# Fitting a helical minibinder to a Cytophaga aurantiaca protein

A methionine on a short, cysteine-flanked strand offers a flexible, greasy side chain for a binder to fit around. It belongs to the target, a T9SS type A sorting domain-containing protein from Cytophaga aurantiaca, shown here as what may be a single domain. The starting binder has 91 residues and three helices.

Target sequence: ANKTVPGNCGCNKTENSCLDCAGIPNGTAAMDACMICSGGTTGITPVTNANQCGITTGNKNTNNIQGIQVSPNPFSEQLELILPVDAHIQLIDANGQLVFEDANVHSIQTSGFANGLYLLRIITPDGISILKVIKH

Starting binder: DNKDLKKYYESVISRAKERFAIIYKNNNDDDDDDDDEVLEEMFEKGEKAFQKRYEAFLRRSSSSSSSASAIAAIAKIAQQFFNILLILLLQ

Predicted structure:
């Protein structure tokens, strides 16, 4: 097999040999309407409507996926998740960095995480819920 | 190659700003007349910090052999930028 030549799609392959946002040559993952790398090998279904990128802030939800429960908040040693549907889970720290990512988990072990604000992003084919959670 | 990476960086940052503006306006139902000013201030702060991250990345990735991983890294930088905007909104 030939080695991939570096450059912007400069390998010995067709235009589709460009790396996608997940870093896969000839991949089809792309940034969706919520700026989430999705499709291709990611296991994440792209969201096509920016209105589905809503933030759950109590009563003014723009996108709220029924049956999702997250506790405790504030958390310390773990976050427990009740997910009524298959979901991809991302936990993002106060610097905007992804610190946990997995699918269909029911518990995130957080004892090693810094105290502070986190975004919990819950991604389903029907939409995204973004919740503010706080670690003490 | 660096010209292409810069163009890619600028395009993904612009896209992140467009998507965030939609989310911001949906979350702020009153359409306050200072929304555009608040958005531009948020964008300016975020872009300044993340431009430095991009420039530092380019210094480490001057070899053409790293261009494929550079696209993925720039995409991740843009996601972090978008996430910072969300955090600023939720504070």
């Amino acid at each position: 097999a030939n080695k991939t030549v570096p450059g912007n799609c400069g390998c010995n392959k067709t235009e589709n040999s460009c790396l996608d946002c997940a870093g896969i040559p000839n991949g089809t993952a792309a940034m969706d309407a919520c700026m989430i790398c999705s499709g291709g090998t990611t296991g994440i279904t792209p969201v096509t409507n920016a209105n589905q990128c809503g933030i759950t802030t109590g009563n003014k939800n723009t996108n709220n996926i029924q049956g999702i429960q997250v506790s405790p908040n504030p958390f310390s040693e773990q976050l427990e998740l009740i997910l009524p549907v298959d979901a991809h889970i991302q936990l993002i720290d106060a610097n905007g960095q992804l610190v946990f990512e997995d699918a269909n988990v029911h518990s995130i072990q957080t004892s090693g995480f810094a105290n502070g604000l986190y975004l919990l992003r819950i991604i389903t084919p029907d939409g995204i819920s973004i919740l503010k959670v706080i670690k003490h | 190659d660096n010209k292409d990476l810069k163009k890619y960086y600028e395009s993904v940052i612009s896209r992140a700003k467009e998507r965030f503006a939609i989310i911001y306006k949906n979350n702020n139902d009153d359409d306050d007349d200072d929304d555009d000013e608040v958005l531009e201030e948020m964008f300016e702060k975020g872009e300044k910090a993340f431009q430095k991250r991009y420039e530092a990345f380019l210094r480490r990735s001057s070899s053409s052999s790293s261009s494929a991983s550079a696209i993925a890294a720039i995409a991740k930088i843009a996601q972090q930028f978008f996430n910072i905007l969300l955090i600023l909104l939720l504070q």

All complexes here are computer models, and every binding outcome is predicted from them rather than measured. Each trial makes substitutions in the parent sequence, the best binder up to that point, and is judged against it.

## Trial 1: Gln79Val + Phe82Tyr

What do Gln79Val + Phe82Tyr do in helix 3?

Result: Computed binding stays about level. Val79 keeps the glutamine's contact with target Met31 but cannot reproduce its hydrogen bond to the backbone of target Met35. Tyr82 keeps an aromatic ring against target Cys34 and Met35 and adds a hydrogen bond to the Cys34 backbone. The gain may offset the loss, and the parent sequence stays.

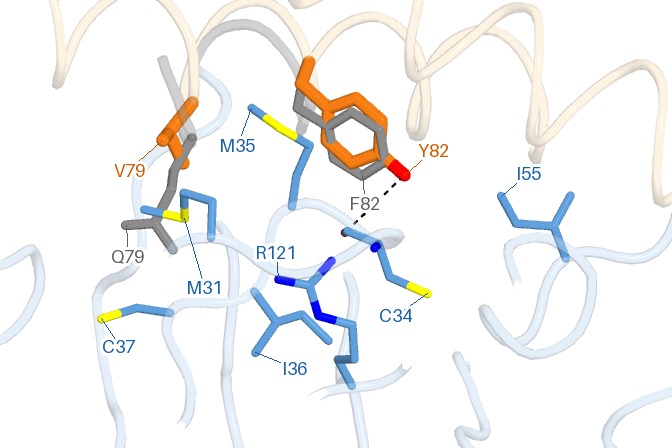
Phe82Tyr and Gln79Val near target Met31, Cys34 and Met35, with old side chains gray, new ones orange and target residues blue. These views use one predicted model apiece and draw its polar contacts as dashes; some don't hold up in repeat predictions, and the text doesn't count them.

## Trial 2: Arg19His + Gln80Thr + Asn83Tyr

How does the binder respond to Arg19His + Gln80Thr + Asn83Tyr?

Result: It is predicted to bind about as well, though it sits differently. His19 trades target Ala33 for Cys34, Cys53 and Ile55, while the shorter Thr80 only grazes target Gly96 and Gln97. Tyr83 hydrogen-bonds to target Gln90 instead of Arg121 and the Gly96 backbone. None of these substitutions is kept.

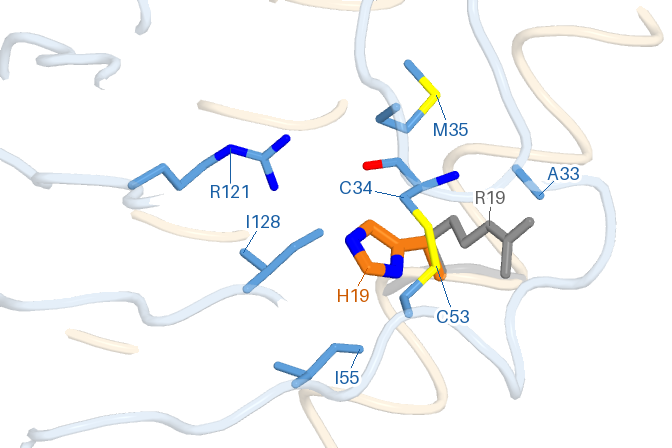
Arg19His near target Ala33, Cys34, Met35 and Ile55, with the old binder overlaid on the new pose.

## Trial 3: Asp4Ala + Ser64Gly + Ile87Leu

What follows from Asp4Ala + Ser64Gly + Ile87Leu?

Result: The modelled interface is essentially unchanged in quality. Binder positions 4 and 64 make no lasting contact with the target, before or after. Leu87 occupies the same hydrophobic patch as the isoleucine, formed by target Ala94, Leu117 and Leu119, which seems to accept either shape. The parent sequence stands.

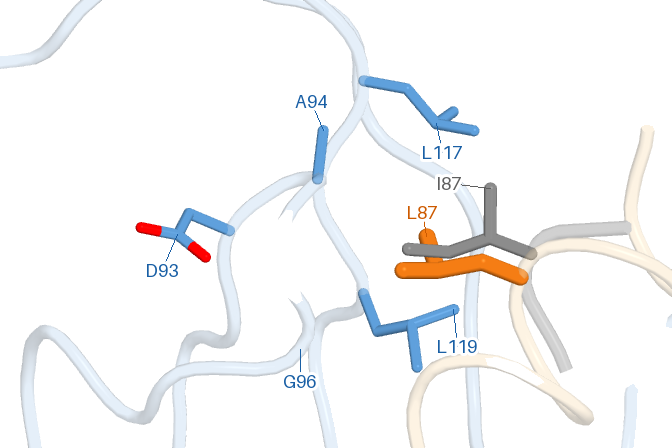
Ile87Leu beside target Ala94, Leu117 and Leu119.

## Trial 4: Val12Met + Ile22Val + Ile71Arg

Where do Val12Met + Ile22Val + Ile71Arg take the design?

Result: Computed binding goes up, and all three substitutions enter the parent sequence. The longer Met12 just reaches target Met31, and Val22 keeps the contact with target Ala50. Arg71 brushes target Ser17, where isoleucine brushed Leu19. Elsewhere, binder Leu90 gains target Leu119 as binder Leu86 loses it, and binder Asn83 loses its bond to target Arg121. These small changes do not clearly explain the gain, and no single substitution can be credited.

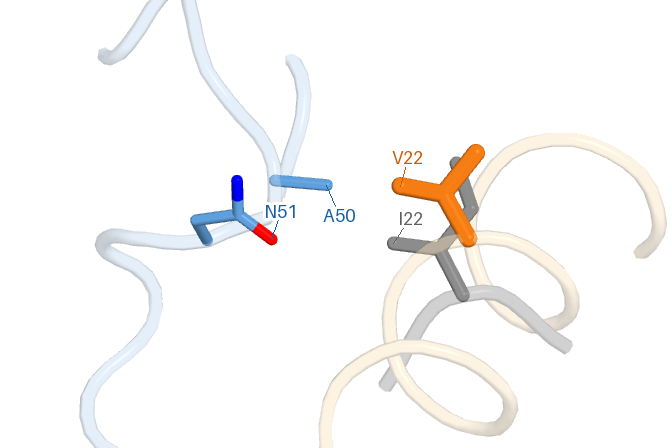
Ile22Val beside target Ala50 and Asn51.

## Trial 5: Asn27Ile + Ile87Leu

What is the effect of Asn27Ile + Ile87Leu?

Result: Predicted binding holds steady. Ile27 keeps the asparagine's contact with target Ile55 and adds Thr56, while Leu87 adds target Leu117. However, binder Arg19 loses a hydrogen bond to the backbone of target Met31. The extra hydrophobic contact brings no net advantage, so neither substitution is retained.

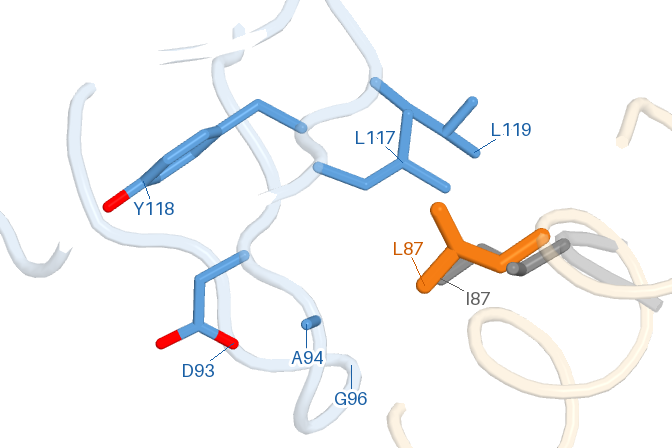
Ile87Leu with target Ala94, Leu117, Tyr118 and Leu119.

## Trial 6: Ala78Val + Leu86Gln

How does helix 3 take Ala78Val + Leu86Gln?

Result: The modelled interface deteriorates, and the pair is dropped. Val78, like alanine, only skims target Met35. Gln86 sits closer than leucine to target Ile55 and Leu119 and hydrogen-bonds to Arg121, but binder Ala16 loses target Met35. Placing a polar amide between hydrophobic side chains may cost more than the bond returns, although the added bulk at binder position 78 could also matter.

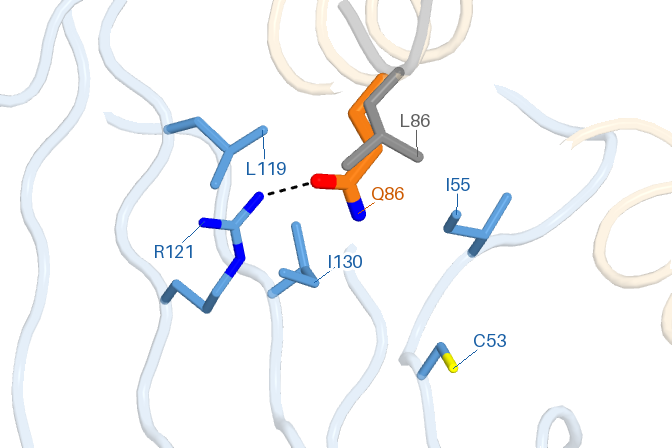
Leu86Gln among target Ile55, Leu119 and Arg121.

## Trial 7: Ala72Tyr + Ala75Met + Ile87Leu

What comes of Ala72Tyr + Ala75Met + Ile87Leu?

Result: Computed binding is much the same. Tyr72 reaches a target loop that alanine did not engage, touching Leu19, Cys21, Ala22 and Gly23. Met75 meets target Asp20 and Cys21, and Leu87 adds target Leu117. Binder Ala16 loses target Met35, which may cancel any benefit from the broader coverage. The parent sequence is unchanged.

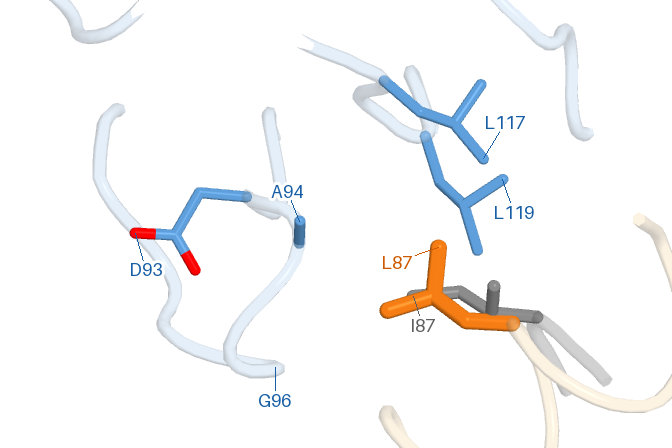
Ile87Leu next to target Ala94, Leu117 and Leu119.

## Trial 8: Ala16Glu + Asn83Asp

What happens with the acidic pair Ala16Glu + Asn83Asp?

Result: The binder is predicted to bind far worse and moves on the target, so the pair is discarded. Glu16 puts a charge against hydrophobic target Met35, where alanine offered a methyl group. Asp83 forms a salt bridge with target Arg121 but, lacking the amide donor, loses the hydrogen bond to the backbone of target Gly96. Stripping water from carboxylates is costly, and either one could be responsible.

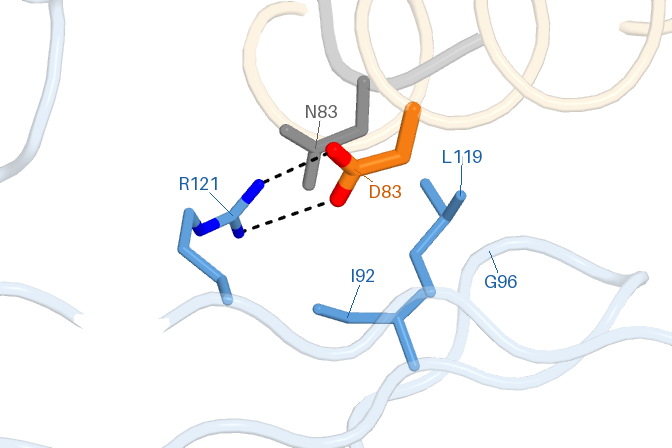
Asn83Asp among target Ile92, Gly96, Leu119 and Arg121.

## Trial 9: Ala16Gly + Arg71Trp

How do Ala16Gly + Arg71Trp compare with the parent sequence?

Result: Computed binding goes down, and neither is adopted. Without the methyl group, Gly16 retains only a faint contact with target Met35, and glycine also tends to destabilize helices. Trp71 merely grazes target Asn16, much as arginine grazed Ser17. The glycine is the likelier cause, though the two are not tested apart.

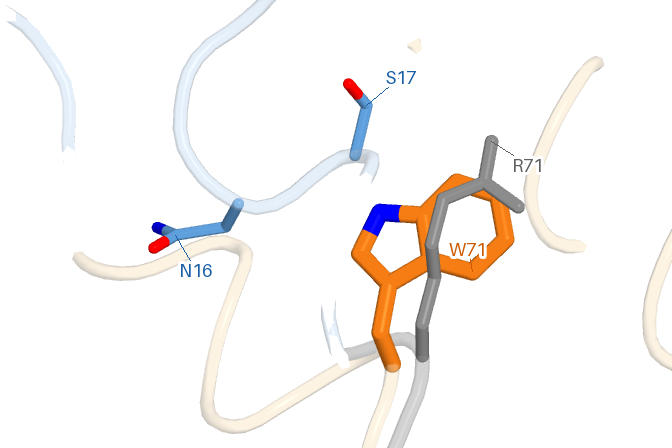
Arg71Trp near target Asn16 and Ser17.

## Trial 10: Ile23Lys + Arg71Leu + Gln80Arg

What do Ile23Lys + Arg71Leu + Gln80Arg bring?

Result: Predicted binding falls sharply, and the model finds no reliable placement for the binder. The new contacts are therefore unknown. In the parent sequence, which stays, Ile23 rests against target Ala50, Cys53 and Ile55, Gln80 lies along target Gly96 and Gln97, and Arg71 is peripheral. A lysine in the hydrophobic site of Ile23 is a plausible but unproven cause.

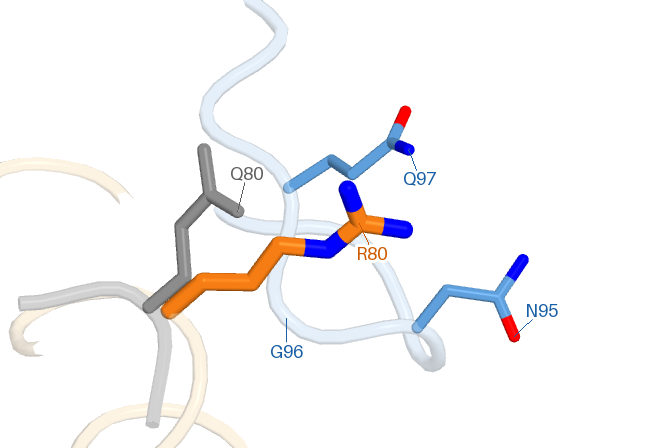
Gln80Arg with target Asn95, Gly96 and Gln97.

## Trial 11: Phe50Tyr + Ala75Ile + Leu90Ile

How does the design fare with Phe50Tyr + Ala75Ile + Leu90Ile?

Result: The modelled interface is no better and no worse. In helix 2, Tyr50 gains a hydrogen bond to the backbone of target Asn95 as binder Arg53 loses one. Ile75 makes firmer contact with target Met31. Ile90 stays against target Leu119 and Lys132 but lacks the leucine's backbone hydrogen bond to Lys132. The exchanges appear to balance, and none is carried forward.

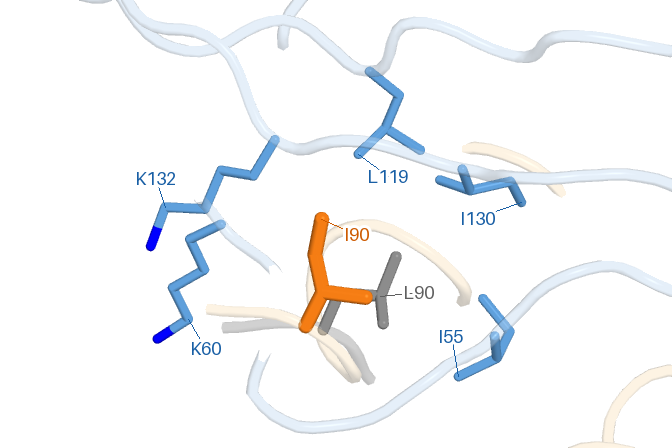
Leu90Ile near target Ile55, Leu119 and Lys132.

## Trial 12: Ser69Arg + Ile74Val

What changes with Ser69Arg + Ile74Val?

Result: The modelled interface improves, and both substitutions join the parent sequence. Arg69 only brushes target Leu19, as serine did, and neither side chain at binder position 74 has a lasting target contact. The contacts do not explain the gain. Arginine favors helices more than serine does, so an effect on the start of helix 3 is one possibility.

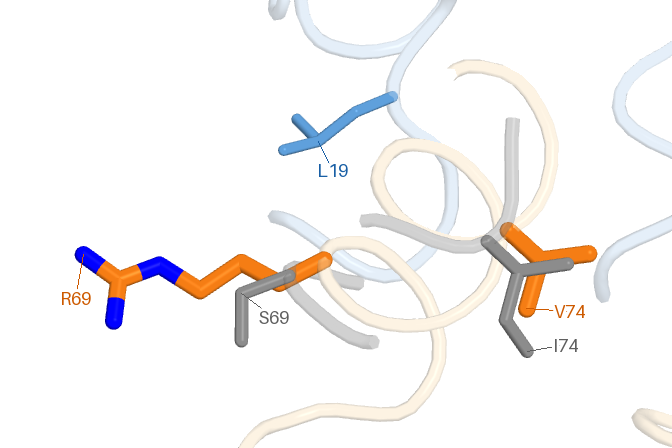
Ser69Arg and Ile74Val with target Leu19.

## Trial 13: Ala72Tyr + Ile87Leu + Leu89Lys

What does the combination Ala72Tyr + Ile87Leu + Leu89Lys do?

Result: This variant is predicted to bind worse and is set aside. Tyr72 again spreads over target Leu19, Cys21 and Gly23, and Leu87 again adds target Leu117. Lys89 touches target Ile55 but lacks the leucine's backbone hydrogen bond to target Lys60. The first two substitutions were tolerated in trial 7, so suspicion falls on the lysine, perhaps repelled by Lys60, although the surrounding sequence also differs.

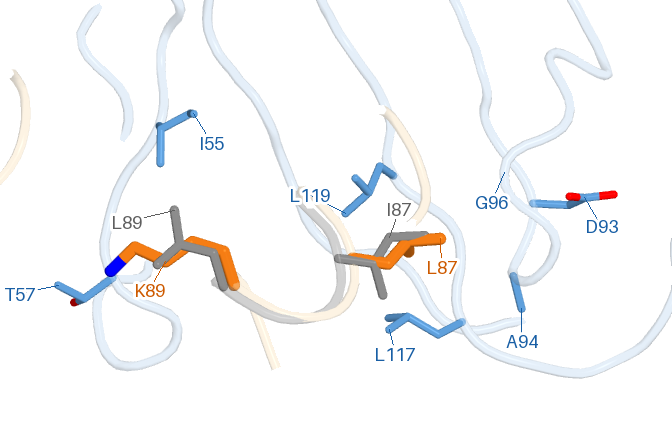
Ile87Leu and Leu89Lys near target Ile55, Ala94, Leu117 and Leu119.

## Trial 14: Arg19Ser + Ala75Met + Ile87Leu

Where does the design stand after Arg19Ser + Ala75Met + Ile87Leu?

Result: Computed binding hardly moves. Ser19 replaces the arginine's side-chain contact with target Ala33 by a hydrogen bond to that residue's backbone. Met75 reaches target Cys21 and Met31, and Leu87 adds target Leu117. A long, positive side chain therefore seems dispensable at binder position 19. The parent sequence remains.

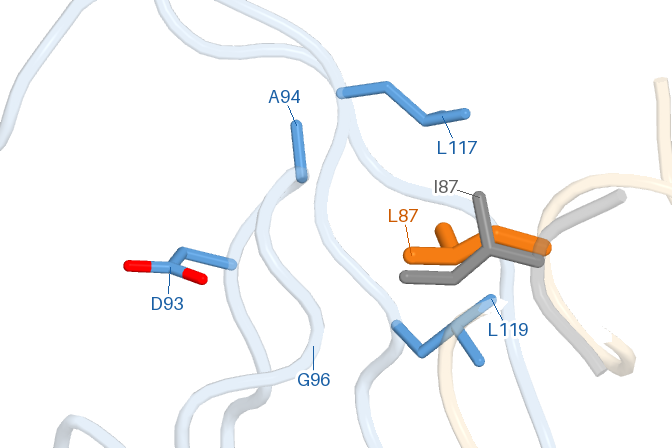
Ile87Leu facing target Ala94, Leu117 and Leu119.

## Trial 15: Met12Gln + Ala16Glu + Arg19Val

How does helix 1 take Met12Gln + Ala16Glu + Arg19Val?

Result: The modelled interface deteriorates severely and the binder is displaced, so the set is rejected. Gln12 loses the methionine's contact with target Met31, while Val19 keeps target Ala33 and adds Ala50. Glu16 again presses on target Met35, and binder Phe82 loses target Cys34. Ala16Glu is shared with the large drop in trial 8, which strengthens the inference that a long, charged side chain fits poorly here.

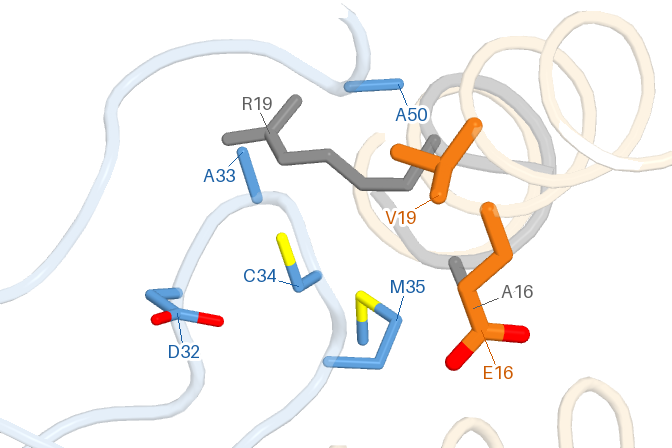
Arg19Val and Ala16Glu near target Ala33, Cys34, Met35 and Ala50.

## Trial 16: Glu44Arg + Arg69Leu

What is the outcome of Glu44Arg + Arg69Leu?

Result: The binder is predicted to bind about equally well, and the parent sequence is retained. Binder position 44 stays clear of the target with either charge. Leu69 lightly touches target Asn16 as well as Leu19. This suggests that position 69 needs no positive charge and fits the earlier idea, since leucine also favors helices.

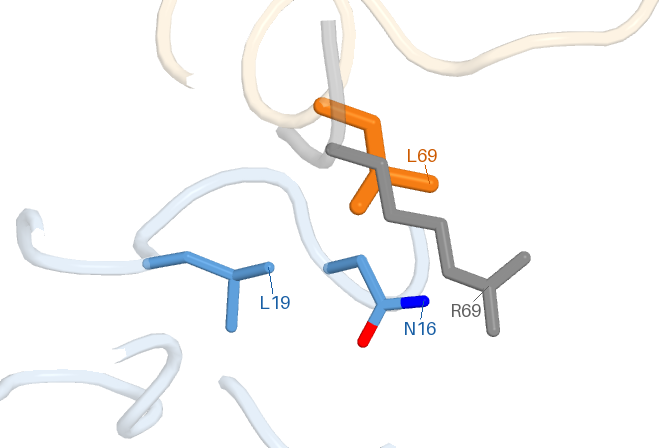
Arg69Leu beside target Asn16 and Leu19.

## Trial 17: Val22Ser + Phe82Leu

What results from Val22Ser + Phe82Leu?

Result: Computed binding drops steeply, and both are left behind. The small, polar Ser22 loses target Ala50. Leu82 keeps target Met35 but no longer covers Cys34 as the ring did. Binder Ala16 also loses target Met35, and binder Ile23 loses target Ala50. Both substitutions remove hydrophobic surface, and either may loosen the seating of helix 1.

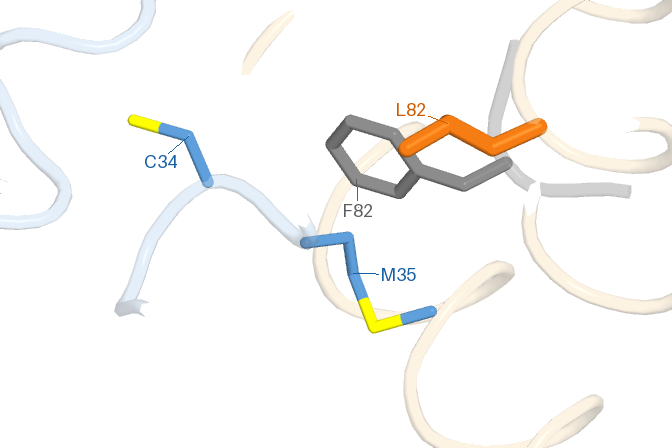
Phe82Leu against target Cys34 and Met35.

## Trial 18: Tyr8Leu + Ala68Val + Phe82Leu

How do Tyr8Leu + Ala68Val + Phe82Leu play out?

Result: The design is predicted to bind much worse, and the parent sequence stands. Binder position 8 has no lasting target contact in either form. Val68 meets target Asn16 and Leu19 instead of Ser17 and Cys18. Leu82 again loses target Cys34, and binder Ala16, Arg19 and Ile23 lose the same contacts as in trial 17. The repetition points to Phe82Leu, though it is never tested alone.

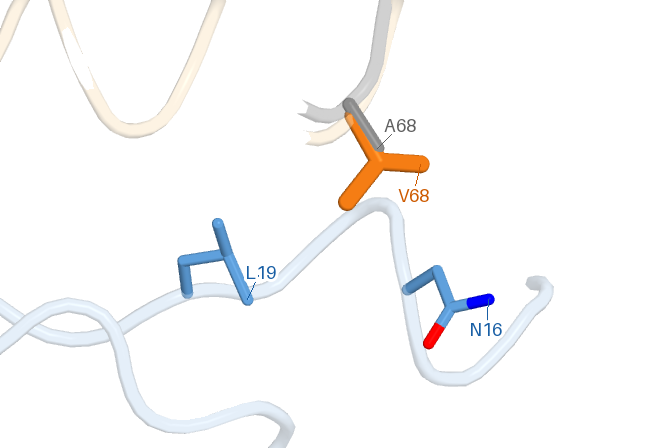
Ala68Val near target Asn16 and Leu19, with the old binder overlaid on the new pose.

## The final design

The best design comes from trial 12 and carries Val12Met + Ile22Val + Ser69Arg + Ile71Arg + Ile74Val. It is predicted to bind far better than the starting binder, with a confidently modelled interface.

Final binder: DNKDLKKYYESMISRAKERFAVIYKNNNDDDDDDDDEVLEEMFEKGEKAFQKRYEAFLRRSSSSSSSARARAAVAKIAQQFFNILLILLLQ

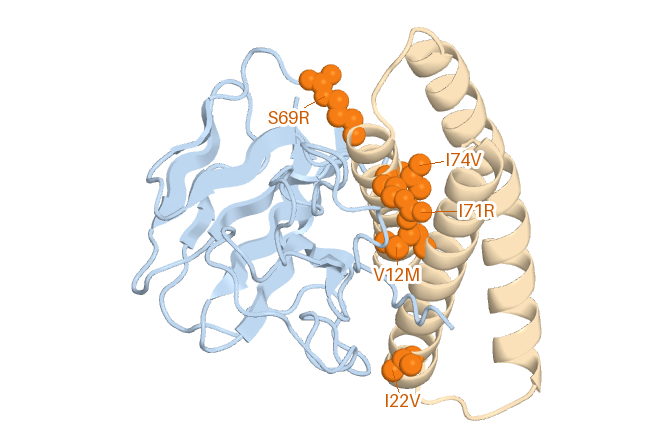
The whole final complex, with the target pale blue, the binder pale orange and side chains that differ from the start as orange spheres.

## What this target wants from a binder

The predictions favor a close, uncharged fit around target Met35: alanine at binder position 16 and an aromatic ring at 82, either phenylalanine or tyrosine, that also covers target Cys34. They favor hydrophobic side chains at binder positions 22 and 23 against target Ala50, Cys53 and Ile55, and at 86, 87 and 90 across target Ile55, Ala94 and Leu119. Isoleucine and leucine both suit 87 and 90.

Binder Gln79 and Asn83 supply hydrogen bonds to the target backbone, although both can be replaced in some combinations. Binder position 19 is flexible in its requirements, and larger side chains at 72 and 75 add contact without a predicted gain. The gains themselves come with subtle, mostly peripheral substitutions whose separate roles are unresolved.

The predictions argue most consistently against glutamate at binder position 16 and leucine at 82. With less certainty, since each appears in only one combination, they disfavor glycine at 16, serine at 22, lysine at 23 or 89, aspartate at 83 and glutamine at 86. A new hydrogen bond or salt bridge is not expected to make up for a disturbed hydrophobic center.